# Design review: a minibinder for the Georgenia anti-anti-sigma factor

The target was an anti-anti-sigma factor from the bacterium Georgenia, possibly one domain of a longer protein. Proteins of this family help control transcription by binding anti-sigma factors.

Target sequence: MSEPIGSVTVRTSPTRSRLVLAGEVDMSLAEELSAAVDNVLALAMPVDVLVRDVTFLDSSGLSKLVRLATSSISRTRLIEPPEFVRFLLEVTRMDEVLDVVEKDPGFPDDDPSPDVVGLGSQRDAV

Starting binder, 73 residues: SYFENRRRARETMREFRLVEDKEAFAIGVLRRFRDSGPSRADFLQFFIFLFNGVARAYPDEELLGRLVDFARQ

The predicted pose of the binder on its target:
């Protein structure tokens, strides 16, 4: 039986970095996720974790997120958690060390409009 | 251990899919495991595997919330 594959993607910009998680985040992804966490922590910038497409998250995956959240220079934003992920954050008290964000505020490379600072919202198509 | 709790949860999910009273069955399993005396960490590891399985197979917000309430005790 083939198992669904989890994935982690690292995105970087001059001002922040982002981990994009999808699928099953468990022991089979542990080395790749640990390396991604190391990479983003070394950049010493604010970090996002996008979890919209996560379908399974166990203690192995959660421990990596705890390490990220507690080692990061600012509060890590956890973006668009599915409901089951929200429950897991609650039972493990990770909501105390993370900022849960319901709607993706975007990533710098996806927002080519540099003049949006301090004014009404502009929604870029990216 | 991680693999032992994963296997136990998979076995539990096979029966879960067949039972009529999902909540009574799941709470019963969690209660019996807690009563067997595991460490808090070991209990949570089993709980998290089971919770992921239930959320995938039977995404019922009220059931999931009750499972979390039980686990937080």
């Amino acid at each position: 039986m083939s198992e669904p594959i989890g994935s982690v993607t690292v995105r970087t910009s001059p001002t922040r970095s982002r981990l994009v998680l999808a699928g099953e985040v468990d022991m089979s992804l542990a080395e790749e996720l640990s390396a991604a966490v190391d990479n983003v922590l070394a950049l010493a910038m604010p970090v996002d974790v996008l979890v919209r497409d996560v379908t399974f998250l166990d203690s192995s995956g959660l421990s990596k997120l705890v390490r990220l959240a507690t080692s990061s220079i600012s509060r890590t934003r956890l973006i668009e958690p599915p409901e089951f992920v929200r429950f897991l954050l609650e039972v493990t008290r990770m909501d105390e060390v993370l900022d849960v964000v319901e709607k993706d505020p975007g990533f710098p490379d996806d927002d080519p409009s540099p003049d949006v600072v301090g004014l009404g919202s502009q929604r870029d198509a990216v | 251990s991680y693999f032992e709790n994963r296997r136990r949860a998979r076995e539990t999910m096979r029966e879960f899919r067949l039972v009529e009273d999902k909540e009574a069955f799941a709470i019963g399993v969690l209660r019996r495991f807690r009563d067997s005396g595991p460490s808090r960490a070991d209990f949570l590891q089993f709980f998290i595997f089971l919770f992921n399985g239930v959320a995938r197979a039977y995404p019922d917000e009220e059931l999931l919330g009750r499972l979390v309430d039980f686990a937080r005790q």

The site combined two target helices with nearby loops. Its greasy part included the target's L62, F84, F87, L88 and V91, with M27 and F56 in loops or at a helix end. Acidic residues sat among them: D26, D58, E83 and E90.

The binder met this surface with three helices. Helix 1 brought Y2, helix 3 ran from Q45 to R56 along the middle, and helix 4 brought E61, L64, V68 and R72. Everything reported here, structures and outcomes alike, was computed; nothing was measured at the bench.

Each design below is compared with the parent sequence, meaning the best design up to that point.

## Y2H

If the binder was edited by Y2H, it was predicted to bind the target less strongly, so the parent sequence stayed. Y2, on helix 1, had packed against the target's M27, D58 and S60, with side-chain hydrogen bonds to D58 and the backbone of M27. H2 could not be placed reliably. Histidine's smaller, more polar ring probably filled this spot less well.

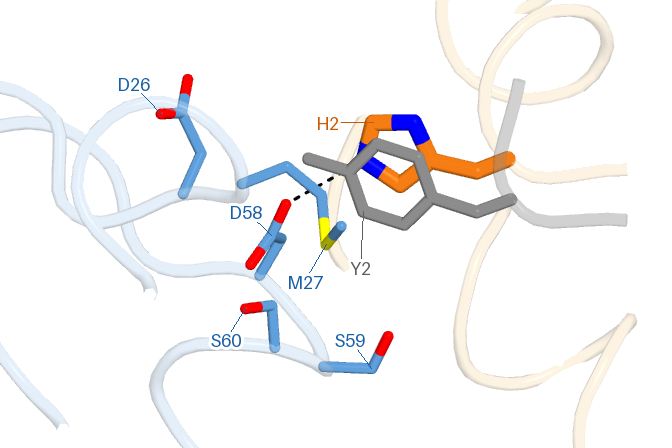
Y2H, with the old side chain in gray, the new one in orange and target residues including M27, D58 and S60 in blue. Here and below, any dashes link polar atoms that lie close in one sampled model; the discussion ignores those that don't recur across predictions.

## Y2F, I48A and E61D

The binder with Y2F, I48A and E61D was a predicted weaker hit than the parent sequence, and none of the three was kept. Y2 had made the contacts just described. I48, on helix 3, had sat against the target's D58, L62 and L88, while E61, on helix 4, had lain against E83 despite their matching negative charges. None of the new side chains settled into a trustworthy position. Alanine's smaller size may have hurt at 48, but the three swaps cannot be separated.

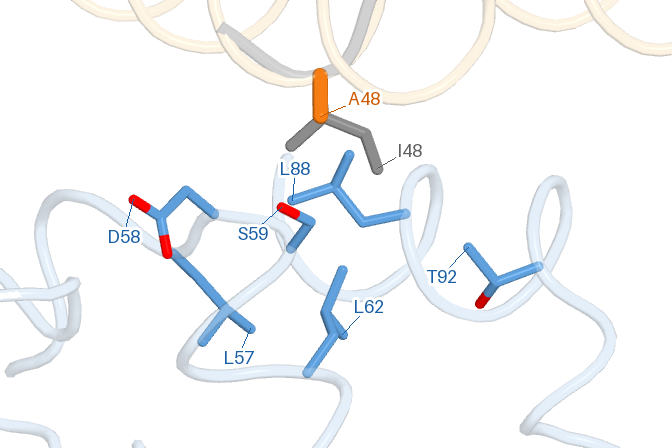
I48A laid onto the earlier design's pose, near the target's D58, L62 and L88.

## F51Y

F51Y appeared detrimental to predicted binding, and F51 was retained. This helix 3 phenylalanine had packed into the target's F84, F87 and L88. The model gave Y51 no dependable placement. The swap adds only a hydroxyl, so a likely reason is that a polar group suits this greasy pocket poorly.

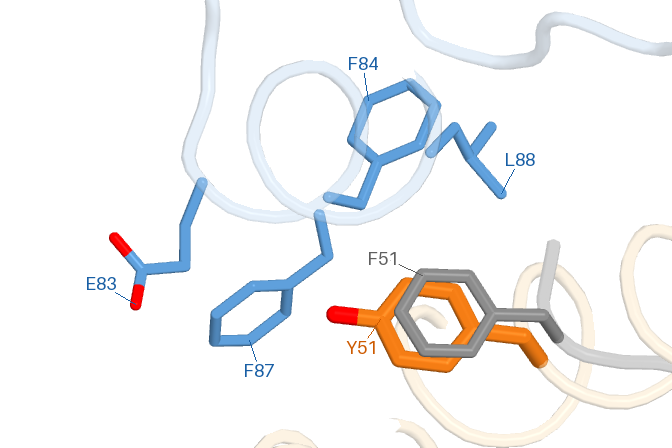
F51Y beside the target's F84, F87 and L88.

## I48K

With I48K, the binder was expected to bind the target less strongly, and the parent sequence was unchanged. I48 had packed on the target's L62 and L88 as well as D58. K48 had no clear resting place in the model. D58 might have welcomed a positive charge, but burying that charge near two leucines was probably costly.

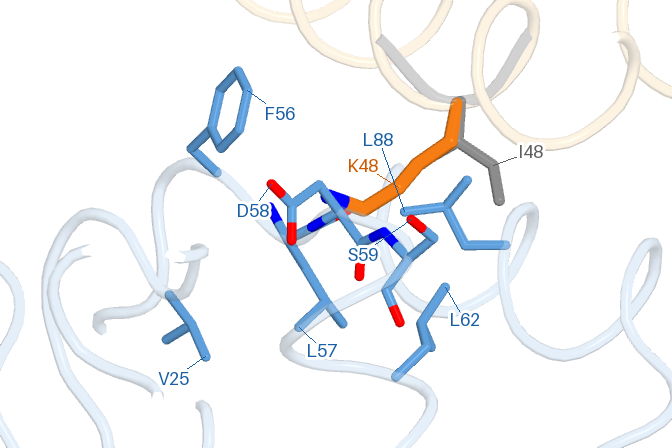
I48K laid onto the earlier design's pose, near the target's D58, L62 and L88.

## R72F

The binder with R72F was a weaker predicted hit than the parent sequence, so R72 stayed. Near the end of helix 4, R72 had packed on the target's E90 and V91 and formed a salt bridge with E90. F72 was not positioned with confidence. Phenylalanine could still have met V91, but it has no charge to offer E90, which plausibly explains the drop.

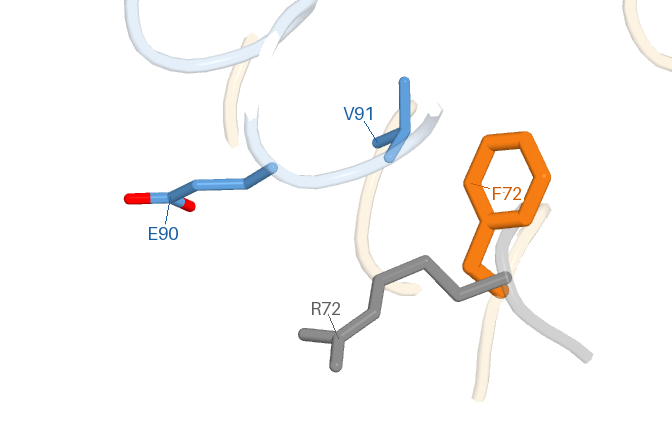
R72F beside the target's E90 and V91.

## Q45Y

Q45Y appeared detrimental to binding in the prediction and was not carried forward. Q45, on helix 3, had hydrogen-bonded to the target's S59. Y45 had no settled pose. Tyrosine can also hydrogen-bond, so its greater bulk is the likelier problem.

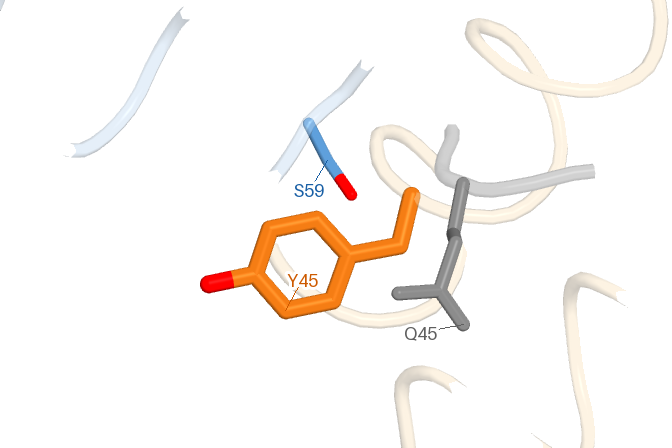
Q45Y beside the target's S59.

## F51D

Edited by F51D, the binder was predicted to bind less strongly, and F51 remained. The parent phenylalanine had lain against the target's F84, F87 and L88. D51 could not be modelled there with any certainty. Aspartate swaps a large aromatic ring for a small charged group, presumably a poor match for greasy neighbors.

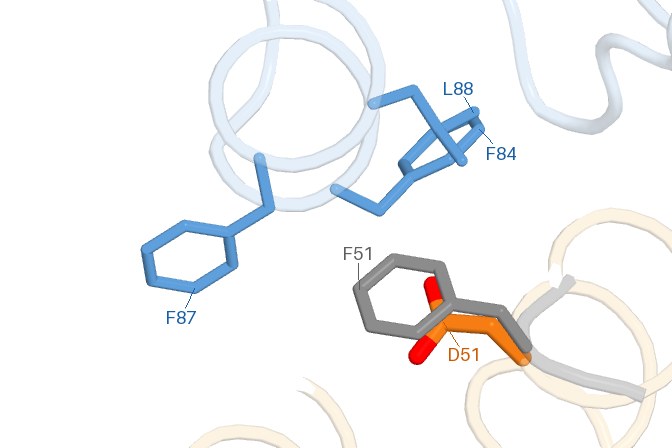
F51D beside the target's F84, F87 and L88.

## Y2Q, R56K and A71R

The binder with Y2Q, R56K and A71R was a weaker hit by prediction, and all three swaps were dropped. Y2 had its packing and hydrogen bonds at M27, D58 and S60; R56, on helix 3, had a salt bridge with the target's E24; A71, on helix 4, was only grazing V91. The model was unsure of all three replacements. Losing the aromatic ring at position 2 may have mattered, but this trio cannot assign the blame.

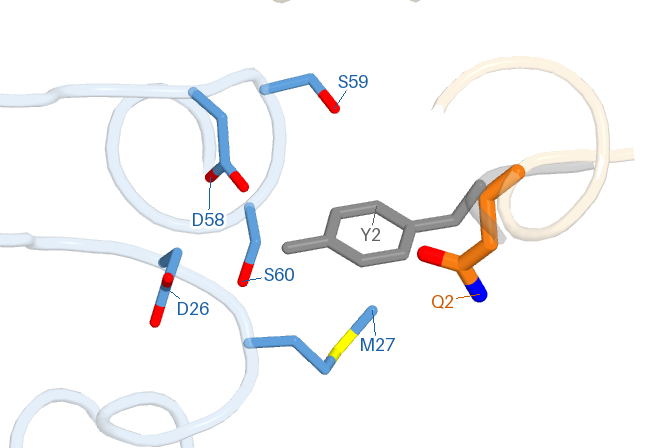
Y2Q laid onto the earlier design's pose, near the target's M27, D58 and S60.

## Y2F, R56H and E61R

Y2F, R56H and E61R together appeared beneficial to predicted binding, and all three were carried into a new parent sequence. F2 still packed on the target's M27 but lost both hydrogen bonds. H56 gave up the salt bridge with E24 and found no lasting replacement. R61 packed on E83 and formed a salt bridge with it, where E61 had faced it with like charge. That charge reversal is the most plausible source of the gain, though the swaps were not tested apart.

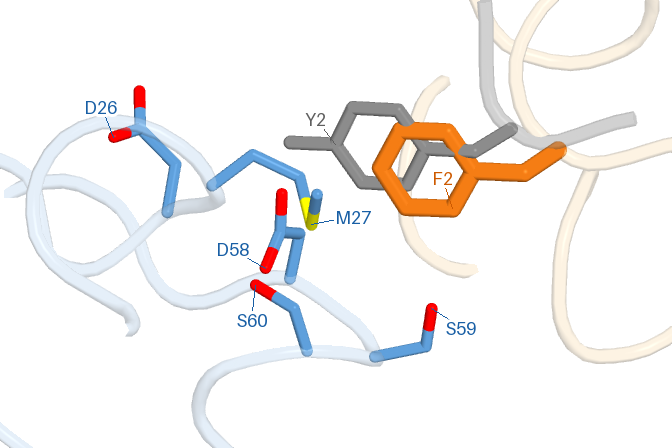
Y2F beside the target's M27, D58 and S60.

## F2W, L44S and I48L

If edited by F2W, L44S and I48L, the binder was predicted to bind far less strongly, so the parent sequence kept F2, L44 and I48. F2 had packed on the target's M27, L44 had made slight contact with V91, and I48 had packed on D58, L62 and L88. No replacement was placed convincingly. Tryptophan's extra bulk is one possible cause, but the swaps came together and the cause stays open.

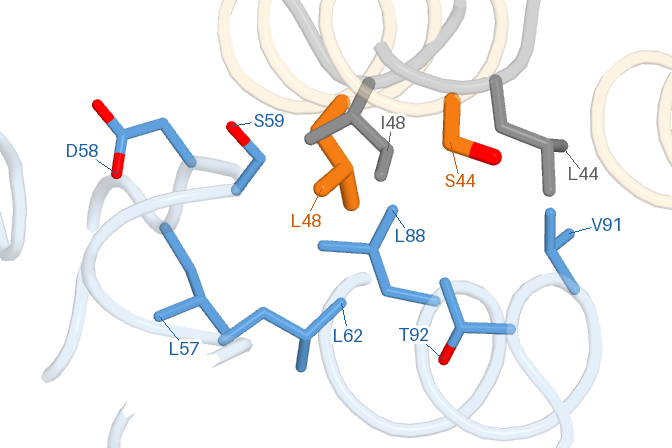
I48L and L44S near the target's L62, L88 and V91.

## G65R

The binder with G65R was a far stronger predicted hit than the parent sequence, and R65 was carried forward. G65, on helix 4, had scarcely touched the target's F87. R65 packed on F87 and formed a salt bridge with E90. The binder's D69 also came near E90, an unfavorable pairing of like charges. The new positive charge beside E90 probably outweighed that.

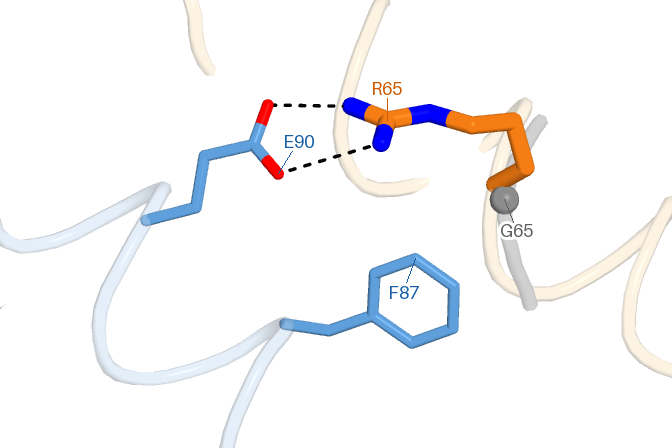
G65R beside the target's F87 and E90.

## R65H

R65H appeared strongly detrimental to predicted binding, and R65 stayed. The arginine had covered the target's F87 and paired with E90. H65 had no reliable position. Histidine is shorter and mostly uncharged at neutral pH, so it was probably a poor substitute for that charge pairing.

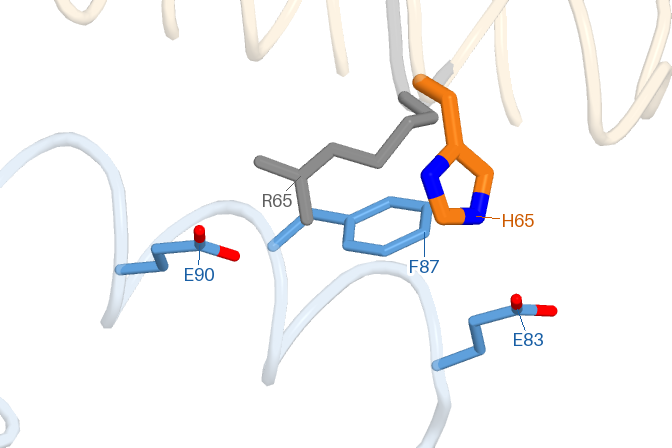
R65H beside the target's F87 and E90.

## F51Y in the new parent

With F51Y made again, now alongside H56, R61 and R65, the binder was predicted to bind far less strongly; F51 was kept. Its partners were still the target's F84, F87 and L88, and Y51 again lacked a confident placement. The same inference holds: the added hydroxyl seems unwelcome among these greasy side chains.

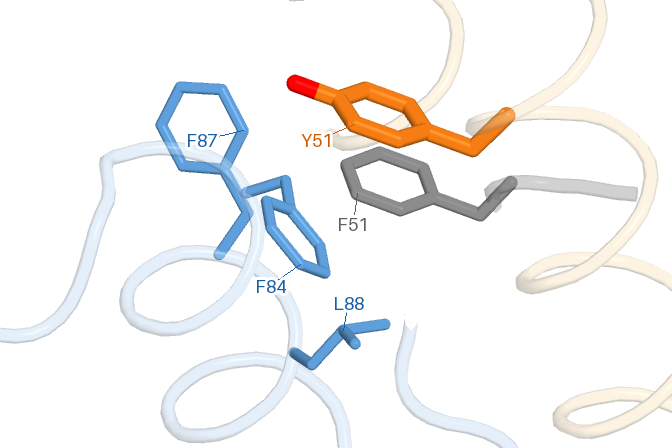
F51Y in the later parent sequence, beside the target's F84, F87 and L88.

## F2Y

The binder with F2Y was a stronger predicted hit than the parent sequence, so tyrosine returned to position 2 and was carried forward. F2 had packed on the target's M27 and S60. Y2 added packing on D58 and hydrogen bonds to D58 and the backbone of M27. Elsewhere, the binder's R6 gained a salt bridge with D26, and Q45 packed on S59. The regained hydroxyl, able to hydrogen-bond, likely contributed.

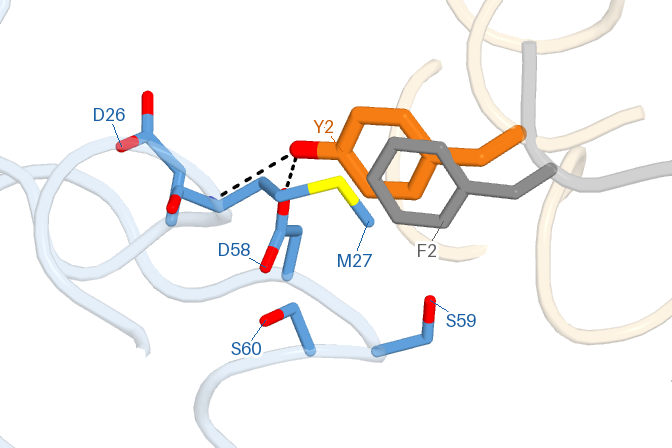
F2Y beside the target's M27, D58 and S60.

## V68W

V68W appeared highly detrimental to binding in the prediction, and V68 was retained. This helix 4 valine had packed on the target's F87 and E90. W68 was left without a dependable pose. Tryptophan is much larger, and the space here was probably too tight for it.

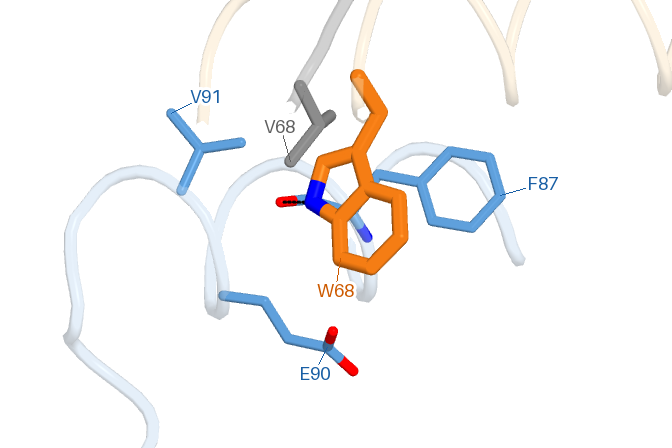
V68W beside the target's F87, E90 and V91.

## F49L

Edited by F49L, the binder was predicted to bind about as strongly as before, and the parent sequence stayed. F49, on helix 3, had packed on the target's F56 and D58; L49 made only faint contact with them. Y2 also lost its hydrogen bond to the backbone of M27, and Q45 lost its contacts with S59. These losses would suggest a weaker design, so the contacts do not explain the level result.

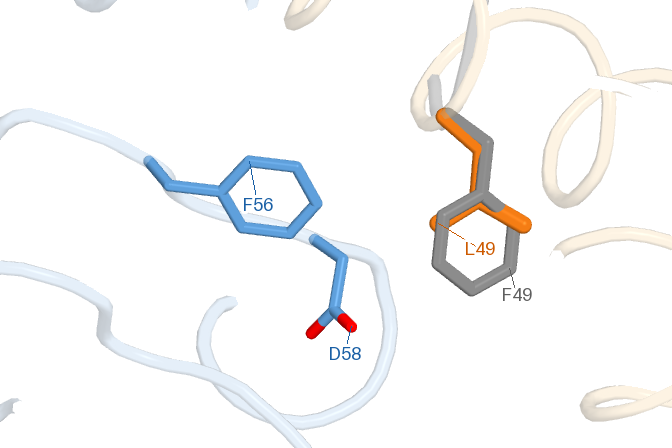
F49L beside the target's F56 and D58.

## F3W

The binder with F3W was a comparable predicted hit to the parent sequence, and F3 was kept. F3, on helix 1, had brushed the target's M27, whereas W3 packed on it properly. Meanwhile, the binder's R72 came close to the target's R93, placing two positive charges together. That may have offset the larger ring's added contact.

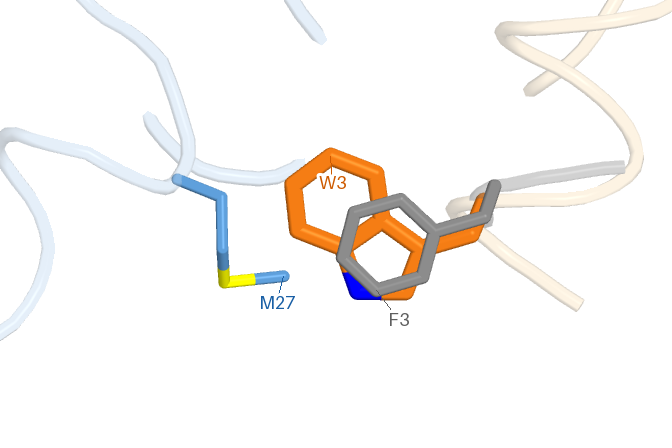
F3W beside the target's M27.

## L64I

L64I appeared strongly detrimental to predicted binding, and L64 stayed. Both L64 and I64, on helix 4, packed on the target's F87. V68 gained contact with V91, while R61 lost its packing on E83. These modest shifts do not account for so large a drop.

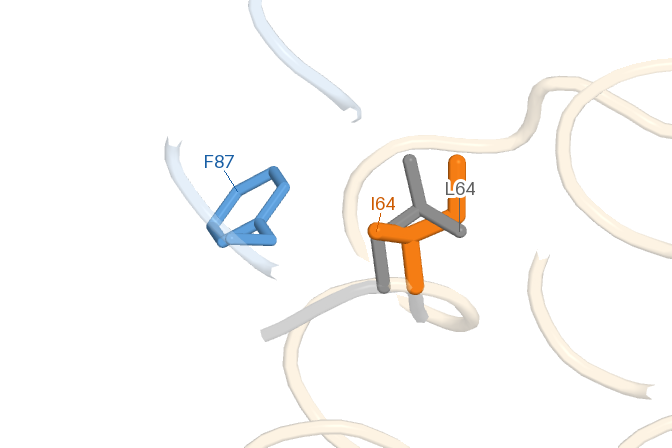
L64I beside the target's F87.

## The best design

The best design was the one reached with F2Y. It differed from the start by R56H, E61R and G65R, with Y2 restored. It was predicted to be a far stronger binder than the starting design, with a confidently modelled interface.

Final binder: SYFENRRRARETMREFRLVEDKEAFAIGVLRRFRDSGPSRADFLQFFIFLFNGVAHAYPDRELLRRLVDFARQ

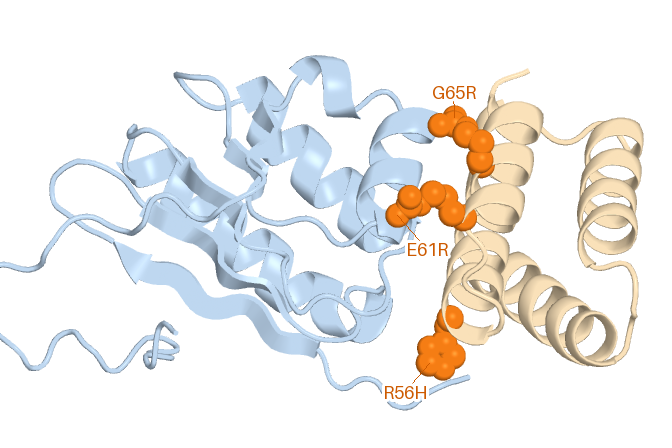
The whole complex, with the target in pale blue, the binder in pale orange and the side chains that differ from the start as orange spheres.

## What this target wants from a binder

The predictions favor a greasy center framed by positive charge. At the center, position 51 calls for phenylalanine: tyrosine failed in two parents, and aspartate failed too. Position 48 favors a greasy side chain over lysine, while alanine and leucine were tried only in groups. Position 64 favors leucine over isoleucine, for reasons the contacts do not show, and position 68 favors valine over bulky tryptophan.

Along helix 4, the target's E83 and E90 favor arginine. At 65 it did far better than glycine or histidine, and at 72 better than phenylalanine. At 61 the case is promising but less certain, because E61R arrived with two other swaps. R56H came in that same group, so its own value is unknown.

At the other edge, position 2 favors tyrosine, which can pack on M27 and hydrogen-bond as well. Histidine did worse alone, and phenylalanine did worse in the direct comparison. Glutamine at 45, facing S59, was preferred to tyrosine. Positions 3 and 49 tolerated the one swap tried at each, so they look like freer places to explore.

The predictions advise against putting polar or negatively charged groups against F84, F87 and L88, oversized rings at 68, and anything that gives up the positive charge facing E90.